Reshaping a nanobody against a VRR-NUC domain protein

The nanobody covered a mostly helical surface of a VRR-NUC domain-containing protein from a Caulobacteraceae bacterium, where leucine and valine lay among polar and charged side chains. All structures and outcomes described here were predicted by computation, and none was measured.

Target sequence: MGRAENIVTRSVEAGLSLVYGQRAVVVRVQAGSFSVGNRFIRGAEAGTADLIGVVDGIPVAIEVKTRTGRQTDTQREWAERWTDAGGLYVLARSATEALEAIAHAADRRRV

Starting nanobody: QVQLVESGGGLVQPGRSLRLSCAASGYDFDLFAMAWYRQAPGKQRELVASITEDGSTKYADSVKGRFTISRDNGKNTVYLQMNSLKPEDTAVYYCNVLYTRYWGQGTQVTVSS

Backbone model:
Amino acid sequence: MGRAENIVTRSVEAGLSLVYGQRAVVVRVQAGSFSVGNRFIRGAEAGTADLIGVVDGIPVAIEVKTRTGRQTDTQREWAERWTDAGGLYVLARSATEALEAIAHAADRRRV
Amino acid sequence: QVQLVESGGGLVQPGRSLRLSCAASGYDFDLFAMAWYRQAPGKQRELVASITEDGSTKYADSVKGRFTISRDNGKNTVYLQMNSLKPEDTAVYYCNVLYTRYWGQGTQVTVSS
Repeated sequence: MGRAENIVTRSVEAGLSLVYGQRAVVVRVQAGSFSVGNRFIRGAEAGTADLIGVVDGIPVAIEVKTRTGRQTDTQREWAERWTDAGGLYVLARSATEALEAIAHAADRRRV
Repeated sequence: QVQLVESGGGLVQPGRSLRLSCAASGYDFDLFAMAWYRQAPGKQRELVASITEDGSTKYADSVKGRFTISRDNGKNTVYLQMNSLKPEDTAVYYCNVLYTRYWGQGTQVTVSS
């Protein structure tokens, strides 16, 4: 995750904390693989969202992008699996975009 | 603790101008979009204008060309410049952190001949 995406991720986390407090439980996800000494460690599968958790009872996965960043094919495939399982997938370029998506999903679920 | 304090409302004649201010505190103002909503008696609250963290704006069709939303991140303040006011602009105007539960108390704008 690049420096600009880290800034967006922190702002999304700040927004969730401000609005939902203890009603939001999310974790950052490290995708990919890396080495520690002579051991090979696998992270989450490619395409996994940057933040995953539950927000006000809604299972949420949030993929963070810069203003011009685009979803990769593996991210798109992962998003479809998450959505098919009943979760909310959010592509967010700001705290506001993440909050918008969650608010809209909450409204739809009240039907 | 988030606080939003609106000011600048009042009674004005049609065709006049008002400038509303919303002073914000208790959160990192720079990270959130801000909005002005209004609610006329007997009507649902409606979005008037919004401004993103980086300054992009949106307006309701009924106010385009007459109203201008702006923000000053150095003063943690959002503004609504309302020109060419009409009687149908009469409402309580609310400041809001967009897509959140944080609202100001509202300021009354009355446009009457």

Residues are numbered sequentially along each chain, without an antibody numbering scheme. In CDR1, Tyr27 rested on target Leu18, Leu31 on Ser11, Phe32 on Gly15, Leu18 and Leu99, and Ala33 on Thr96. CDR2 supplied polar contacts, while CDR3 reached target Leu18, Val19, Thr96, Leu99 and Glu100. Every swap was made in the nanobody, and each mutant was compared with the working design, the best one so far.

1. Glutamate in place of Leu31, tryptophan in place of Phe32 and glutamate in place of Asp54 gave a large predicted loss. No reliable pose emerged. A new charge beside target Ser11, a larger ring against Gly15 or a disturbed salt bridge to Arg67 could each have contributed.

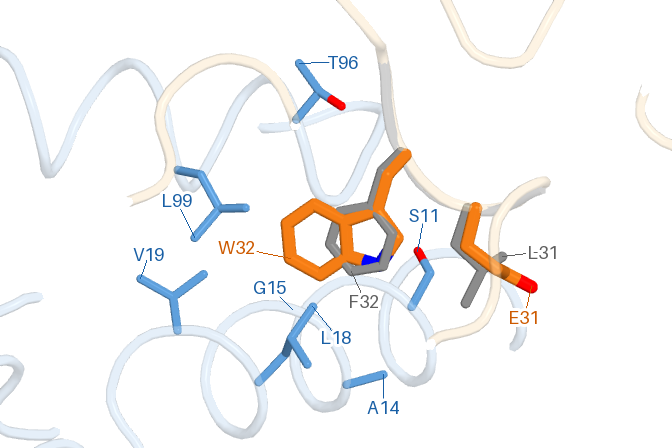
Trp32 and Glu31 near target Ser11, Gly15 and Leu18, laid onto the earlier pose, with old side chains gray, new ones orange and target residues blue. Here and below, any dashes link polar atoms that lie close in one sampled model; the text goes by what most predictions agree on, which may be fewer bonds.

2. With phenylalanine in place of Ala33, tryptophan in place of Tyr99 and histidine in place of Tyr102, computed binding went down sharply. The complex could not be placed with confidence. Ala33 and Tyr99 had both pressed on target Thr96, so enlarging them may have crowded it.

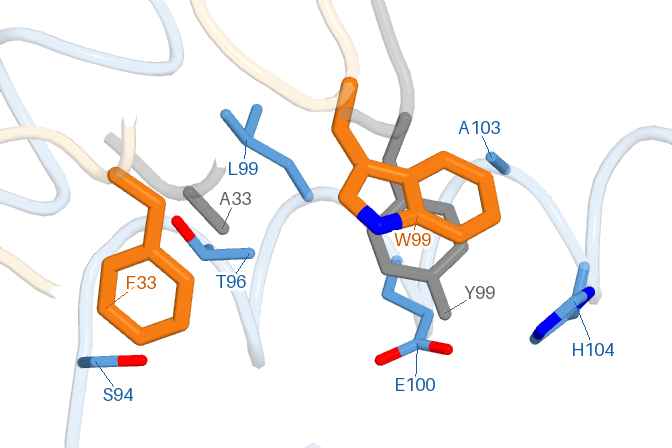
Tryptophan in place of Tyr99 and phenylalanine in place of Ala33, near target Thr96, Leu99 and Glu100.

3. Tyrosine in place of Phe32, leucine in place of Glu53 and tryptophan in place of Tyr99 were strongly disfavored by the calculation. The pose was again uncertain. The swaps brought a hydroxyl toward the target's nonpolar Leu18 and Leu99, removed the Glu53 group that hydrogen-bonded to Thr96, and added bulk.

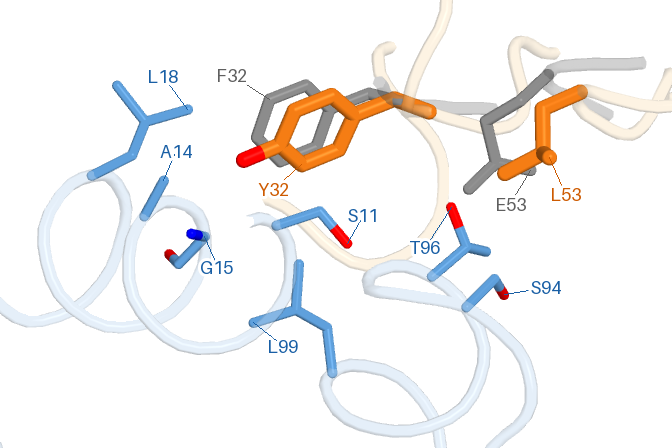
Tyrosine in place of Phe32 and leucine in place of Glu53, near target Gly15, Leu18 and Thr96.

4. Histidine in place of Ala33 and valine in place of Glu53 came out far behind in the prediction. Both original residues had hydrogen-bonded to target Thr96, alanine through its backbone. A ring may not have fitted so close to the helix, but no dependable structure was available to show it.

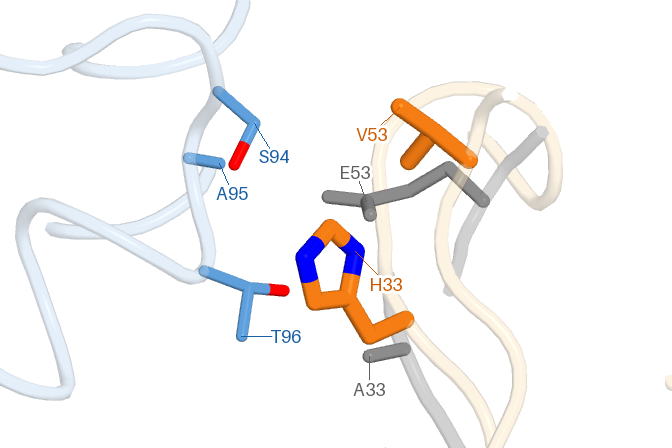
Histidine in place of Ala33 and valine in place of Glu53, near target Ser94 and Thr96.

5. Glutamine in place of Glu53 and asparagine in place of Asp54 left predicted binding about level. Gln53 lost the hydrogen bond to target Thr96 and only grazed Ser94, while neutral Asn54 gave up the salt bridge to Arg67. These CDR2 contacts therefore seemed dispensable, though the working design stayed unchanged.

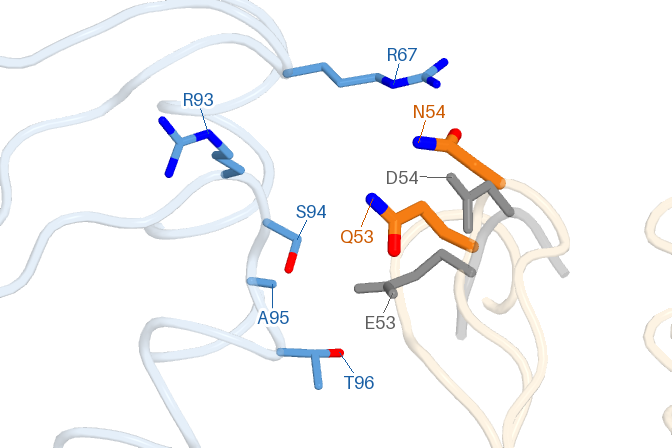
Glutamine in place of Glu53 and asparagine in place of Asp54, near target Arg67, Ser94 and Thr96.

6. Predicted binding was much weaker with glycine in place of Phe32 and phenylalanine in place of Tyr102. The mutant had no convincing pose. Glycine removed the whole ring that had covered target Gly15, Leu18 and Leu99, probably a greater disturbance than dropping the hydroxyl at 102.

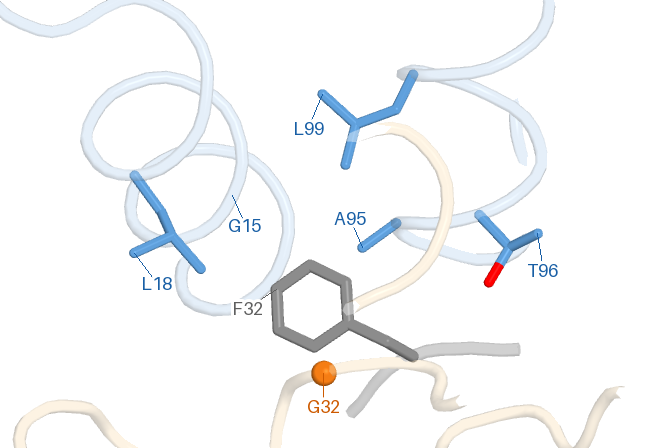
Glycine in place of Phe32, near target Gly15, Leu18 and Leu99.

7. Isoleucine in place of both Leu31 and Thr100 produced a predicted loss. The original side chains had lain against target Ser11 and Val19, respectively. Isoleucine might have been expected to suit a valine neighbor, but the pose became unreliable, and the contacts offered no explanation.

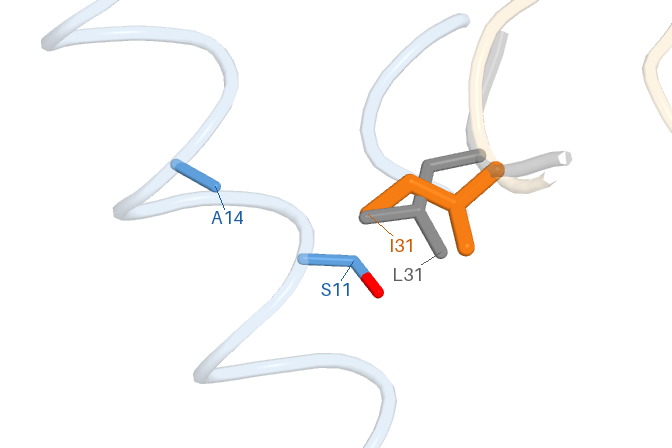
Isoleucine in place of Leu31, near target Ser11 and Ala14.

8. Proline in place of Ala33, on its own, sent computed binding far down. Alanine had made a backbone hydrogen bond to target Thr96. Proline lacks an amide hydrogen and restricts the backbone, either of which could explain why no trustworthy pose remained.

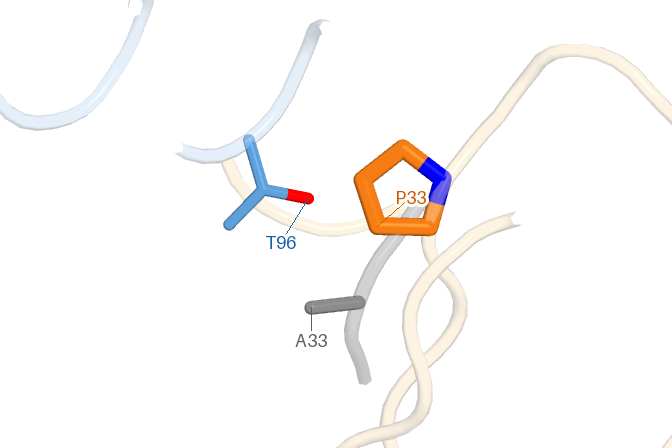
Proline in place of Ala33, beside target Thr96.

9. Threonine in place of Ala33 and phenylalanine in place of Tyr102 yielded a predicted gain. Thr33 kept the packing and backbone bond to target Thr96 and added a side-chain hydrogen bond, while Glu53 lost its own bond to that residue. Phe102 still lay on Leu18 but no longer bonded to its backbone. A small hydroxyl-bearing side chain plausibly suited Thr96, although neither swap was tested alone. Both entered the working design.

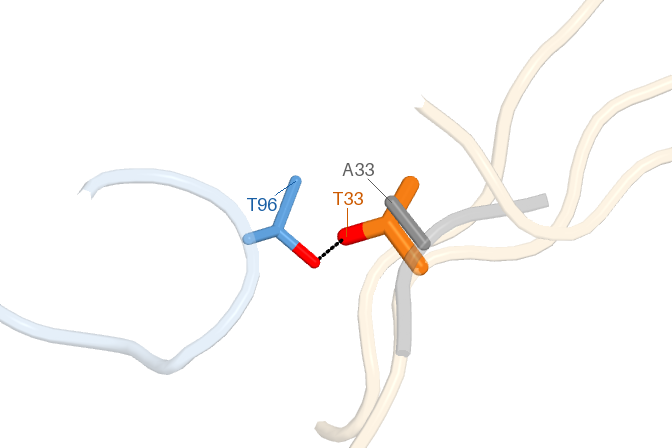
Threonine in place of Ala33, beside target Thr96.

10. Leucine in place of Tyr99 was heavily disfavored by the calculation. Tyrosine had spread across target Thr96, Leu99 and Glu100 and hydrogen-bonded to the glutamate. With leucine the pose was unresolved, suggesting that a shorter, branched side chain could not stand in for the flat ring.

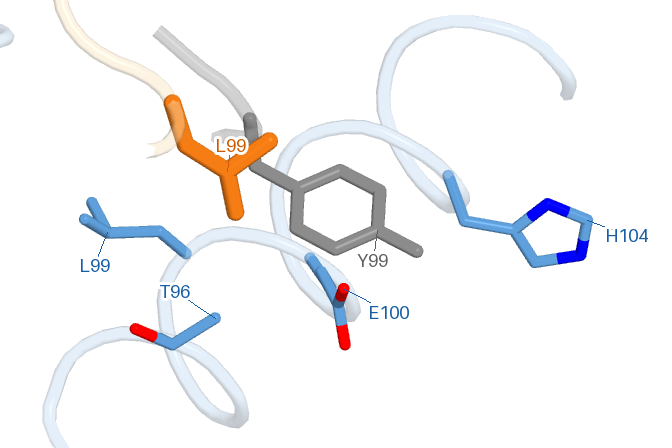
Leucine in place of Tyr99, near target Thr96, Leu99 and Glu100.

11. Aspartate in place of Glu53, tryptophan in place of Tyr99 and isoleucine in place of Thr100 fell far behind in the prediction. No credible complex formed in the model. Glu53 had merely brushed target Ser94, so suspicion fell on the larger CDR3 side chains, both seen in earlier losses.

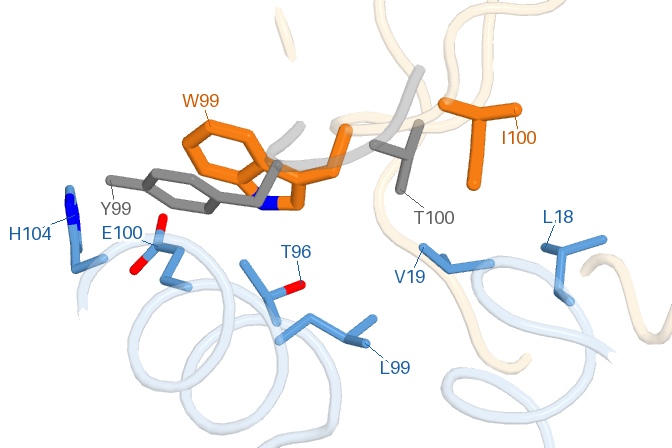
Tryptophan in place of Tyr99 and isoleucine in place of Thr100, near target Val19, Leu99 and Glu100.

12. Computed binding went down with aspartate in place of Leu31, phenylalanine in place of Tyr99 and tyrosine in place of Phe102. Phe99 kept its packing but lost the hydrogen bond to target Glu100, while Tyr102 regained the bond to the Leu18 backbone. Asp31 still met Ser11, where partly burying a charge may have been costly.

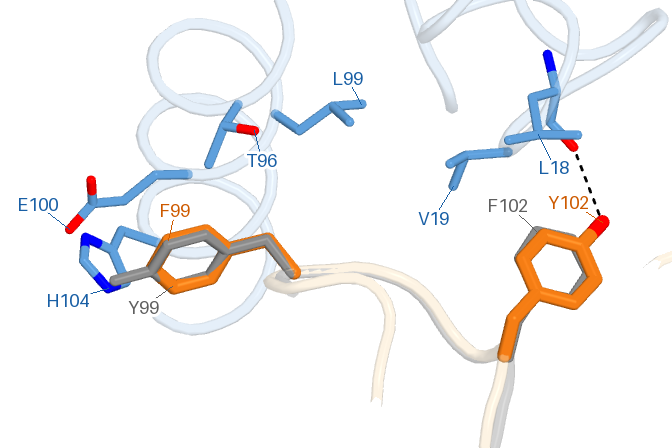
Phenylalanine in place of Tyr99 and tyrosine in place of Phe102, near target Leu18, Leu99 and Glu100.

13. A large predicted loss followed glutamate in place of Leu31 and serine in place of Tyr99. The mutant could not be positioned reliably. Serine was probably too small to cover target Thr96, Leu99 and Glu100, and an acid again faced Ser11.

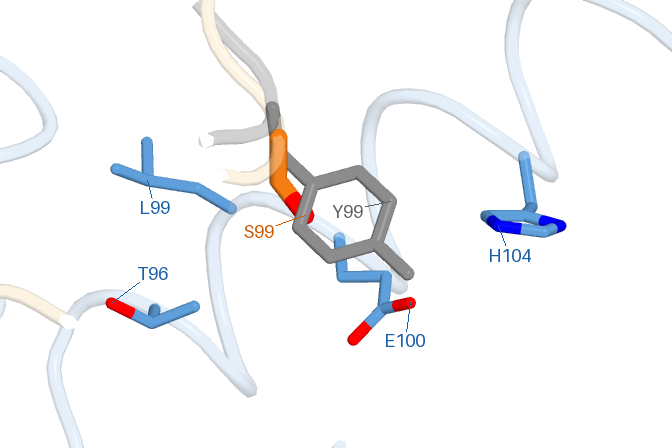
Serine in place of Tyr99, near target Thr96, Leu99 and Glu100.

14. Serine in place of Glu53 and tyrosine in place of Asp54 made predicted binding much weaker. Neither new residue held a lasting contact, so the light touch on target Ser94 and the salt bridge to Arg67 vanished. Mutant 5 had shed that bridge without apparent cost, leaving this drop unexplained by the contacts.

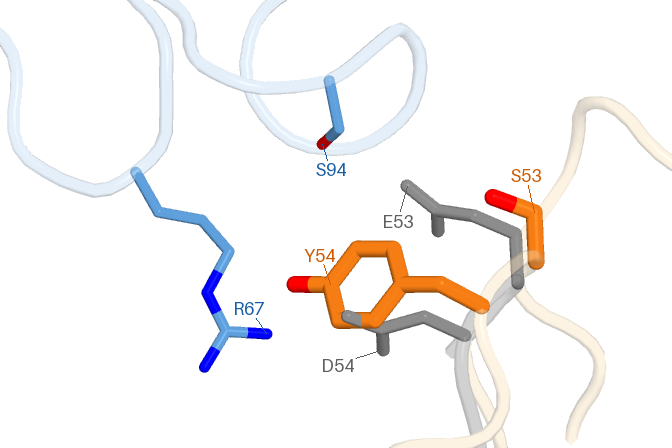
Tyrosine in place of Asp54 and serine in place of Glu53, near target Arg67 and Ser94.

15. Serine in place of Asp30, arginine in place of Leu98 and phenylalanine in place of Tyr99 were favored by the calculation. Position 30 had no stable target contact before or after, and position 98 only skimmed Thr96. Phe99 kept the ring's packing without the bond to Glu100, so the hydroxyl appeared unnecessary. No new contact explained the gain, although the nanobody's more positive charge might have helped near that glutamate. All three swaps were carried forward.

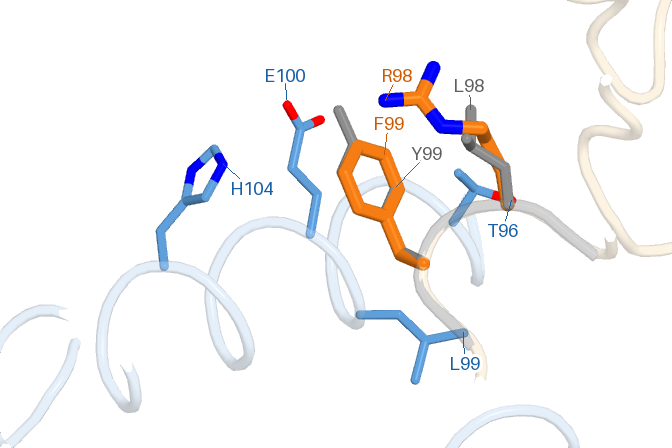
Phenylalanine in place of Tyr99 and arginine in place of Leu98, near target Thr96, Leu99 and Glu100.

16. Isoleucine in place of Leu31, this time alone, brought a large predicted gain. It rested on target Ser11 just as leucine had, so the contacts did not reveal why. Branching nearer the backbone may have improved the fit or steadied CDR1. The loss in mutant 7 might then have come from Ile100 or from the different surrounding sequence. Ile31 joined the working design.

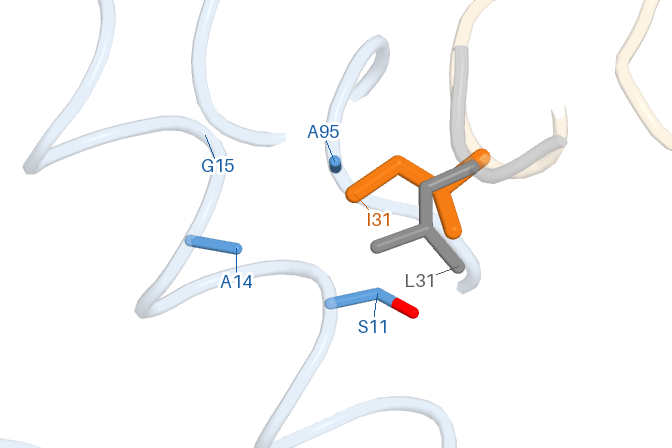
Isoleucine in place of Leu31, near target Ser11, Ala14 and Gly15.

17. Aspartate in place of Glu53, tyrosine in place of Phe99 and serine in place of Arg101 made little difference to computed binding. Asp53 stayed at the fringe by target Ser94, and Tyr99 restored the bond to Glu100. Ser101 gave up arginine's bond to the Val19 backbone but also removed a positive charge near Arg23. These effects may have been small or may have canceled, and the swaps were not kept.

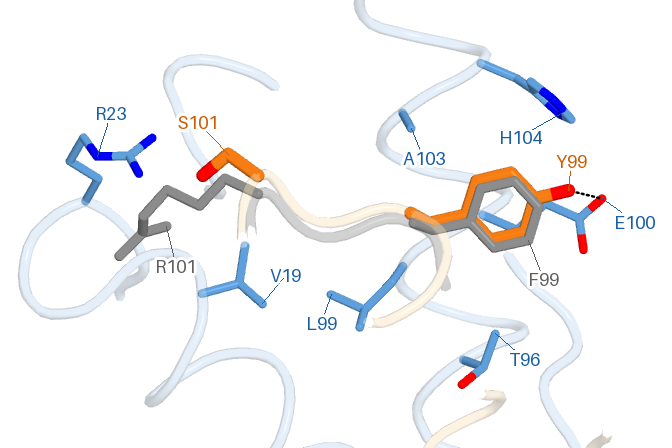
Tyrosine in place of Phe99 and serine in place of Arg101, near target Val19, Arg23 and Glu100.

18. Arginine in place of Phe99 and methionine in place of Phe102 came out far behind in the prediction. Flexible chains replaced the rings on target Leu99 and Leu18, and the pose became uncertain. Any attraction between arginine and Glu100 apparently failed to compensate.

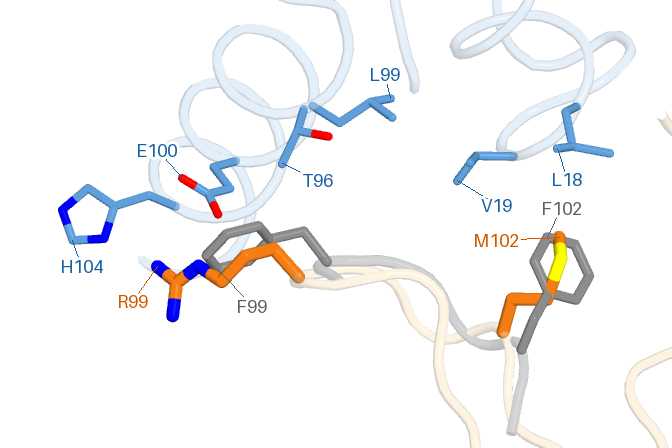
Arginine in place of Phe99 and methionine in place of Phe102, near target Leu18, Leu99 and Glu100.

The best design overall was mutant 16, carrying Ser30, Ile31, Thr33, Arg98, Phe99 and Phe102. Its predicted binding was far stronger than that of the starting nanobody, and its interface was modelled with confidence.

Final nanobody: QVQLVESGGGLVQPGRSLRLSCAASGYDFSIFTMAWYRQAPGKQRELVASITEDGSTKYADSVKGRFTISRDNGKNTVYLQMNSLKPEDTAVYYCNVRFTRFWGQGTQVTVSS

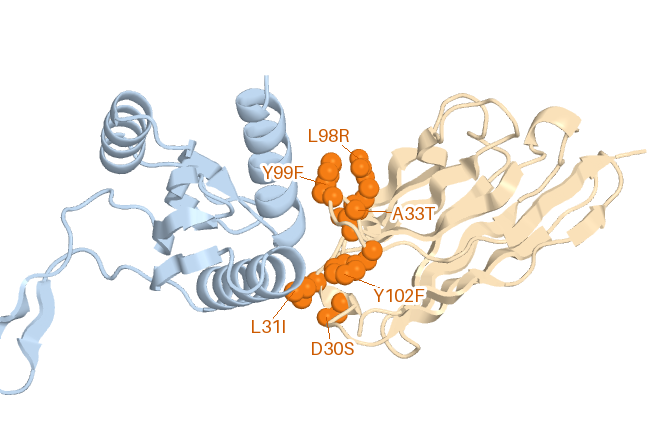
The final complex, with the target pale blue, the nanobody pale orange and side chains differing from the start as orange spheres.

The predictions favored aromatic cover over the target's exposed leucines: nanobody Phe32 across Gly15, Leu18 and Leu99, Phe102 and the untested Tyr27 on Leu18, and phenylalanine or tyrosine at 99 across Thr96, Leu99 and Glu100. Against target Ser11, they favored isoleucine at 31. Against Thr96, they favored a small residue at 33 that preserved the backbone hydrogen bond, which Thr33 retained in the final model even though its side-chain bond was no longer seen. Thr100 remained the preferred partner for target Val19, while Arg101 and the CDR2 acids tolerated some swaps.

The calculation disfavored proline at 33 and leucine at 99 as single swaps. On the weaker evidence of combined swaps, it also argued against acids at 31, replacing Phe32, rings at 33, serine at 53 with tyrosine at 54, tryptophan, serine or arginine at 99, isoleucine at 100, and histidine or methionine at 102. Overall, well-fitted nonpolar packing appeared to matter more to predicted binding than side-chain hydrogen bonds or the salt bridge.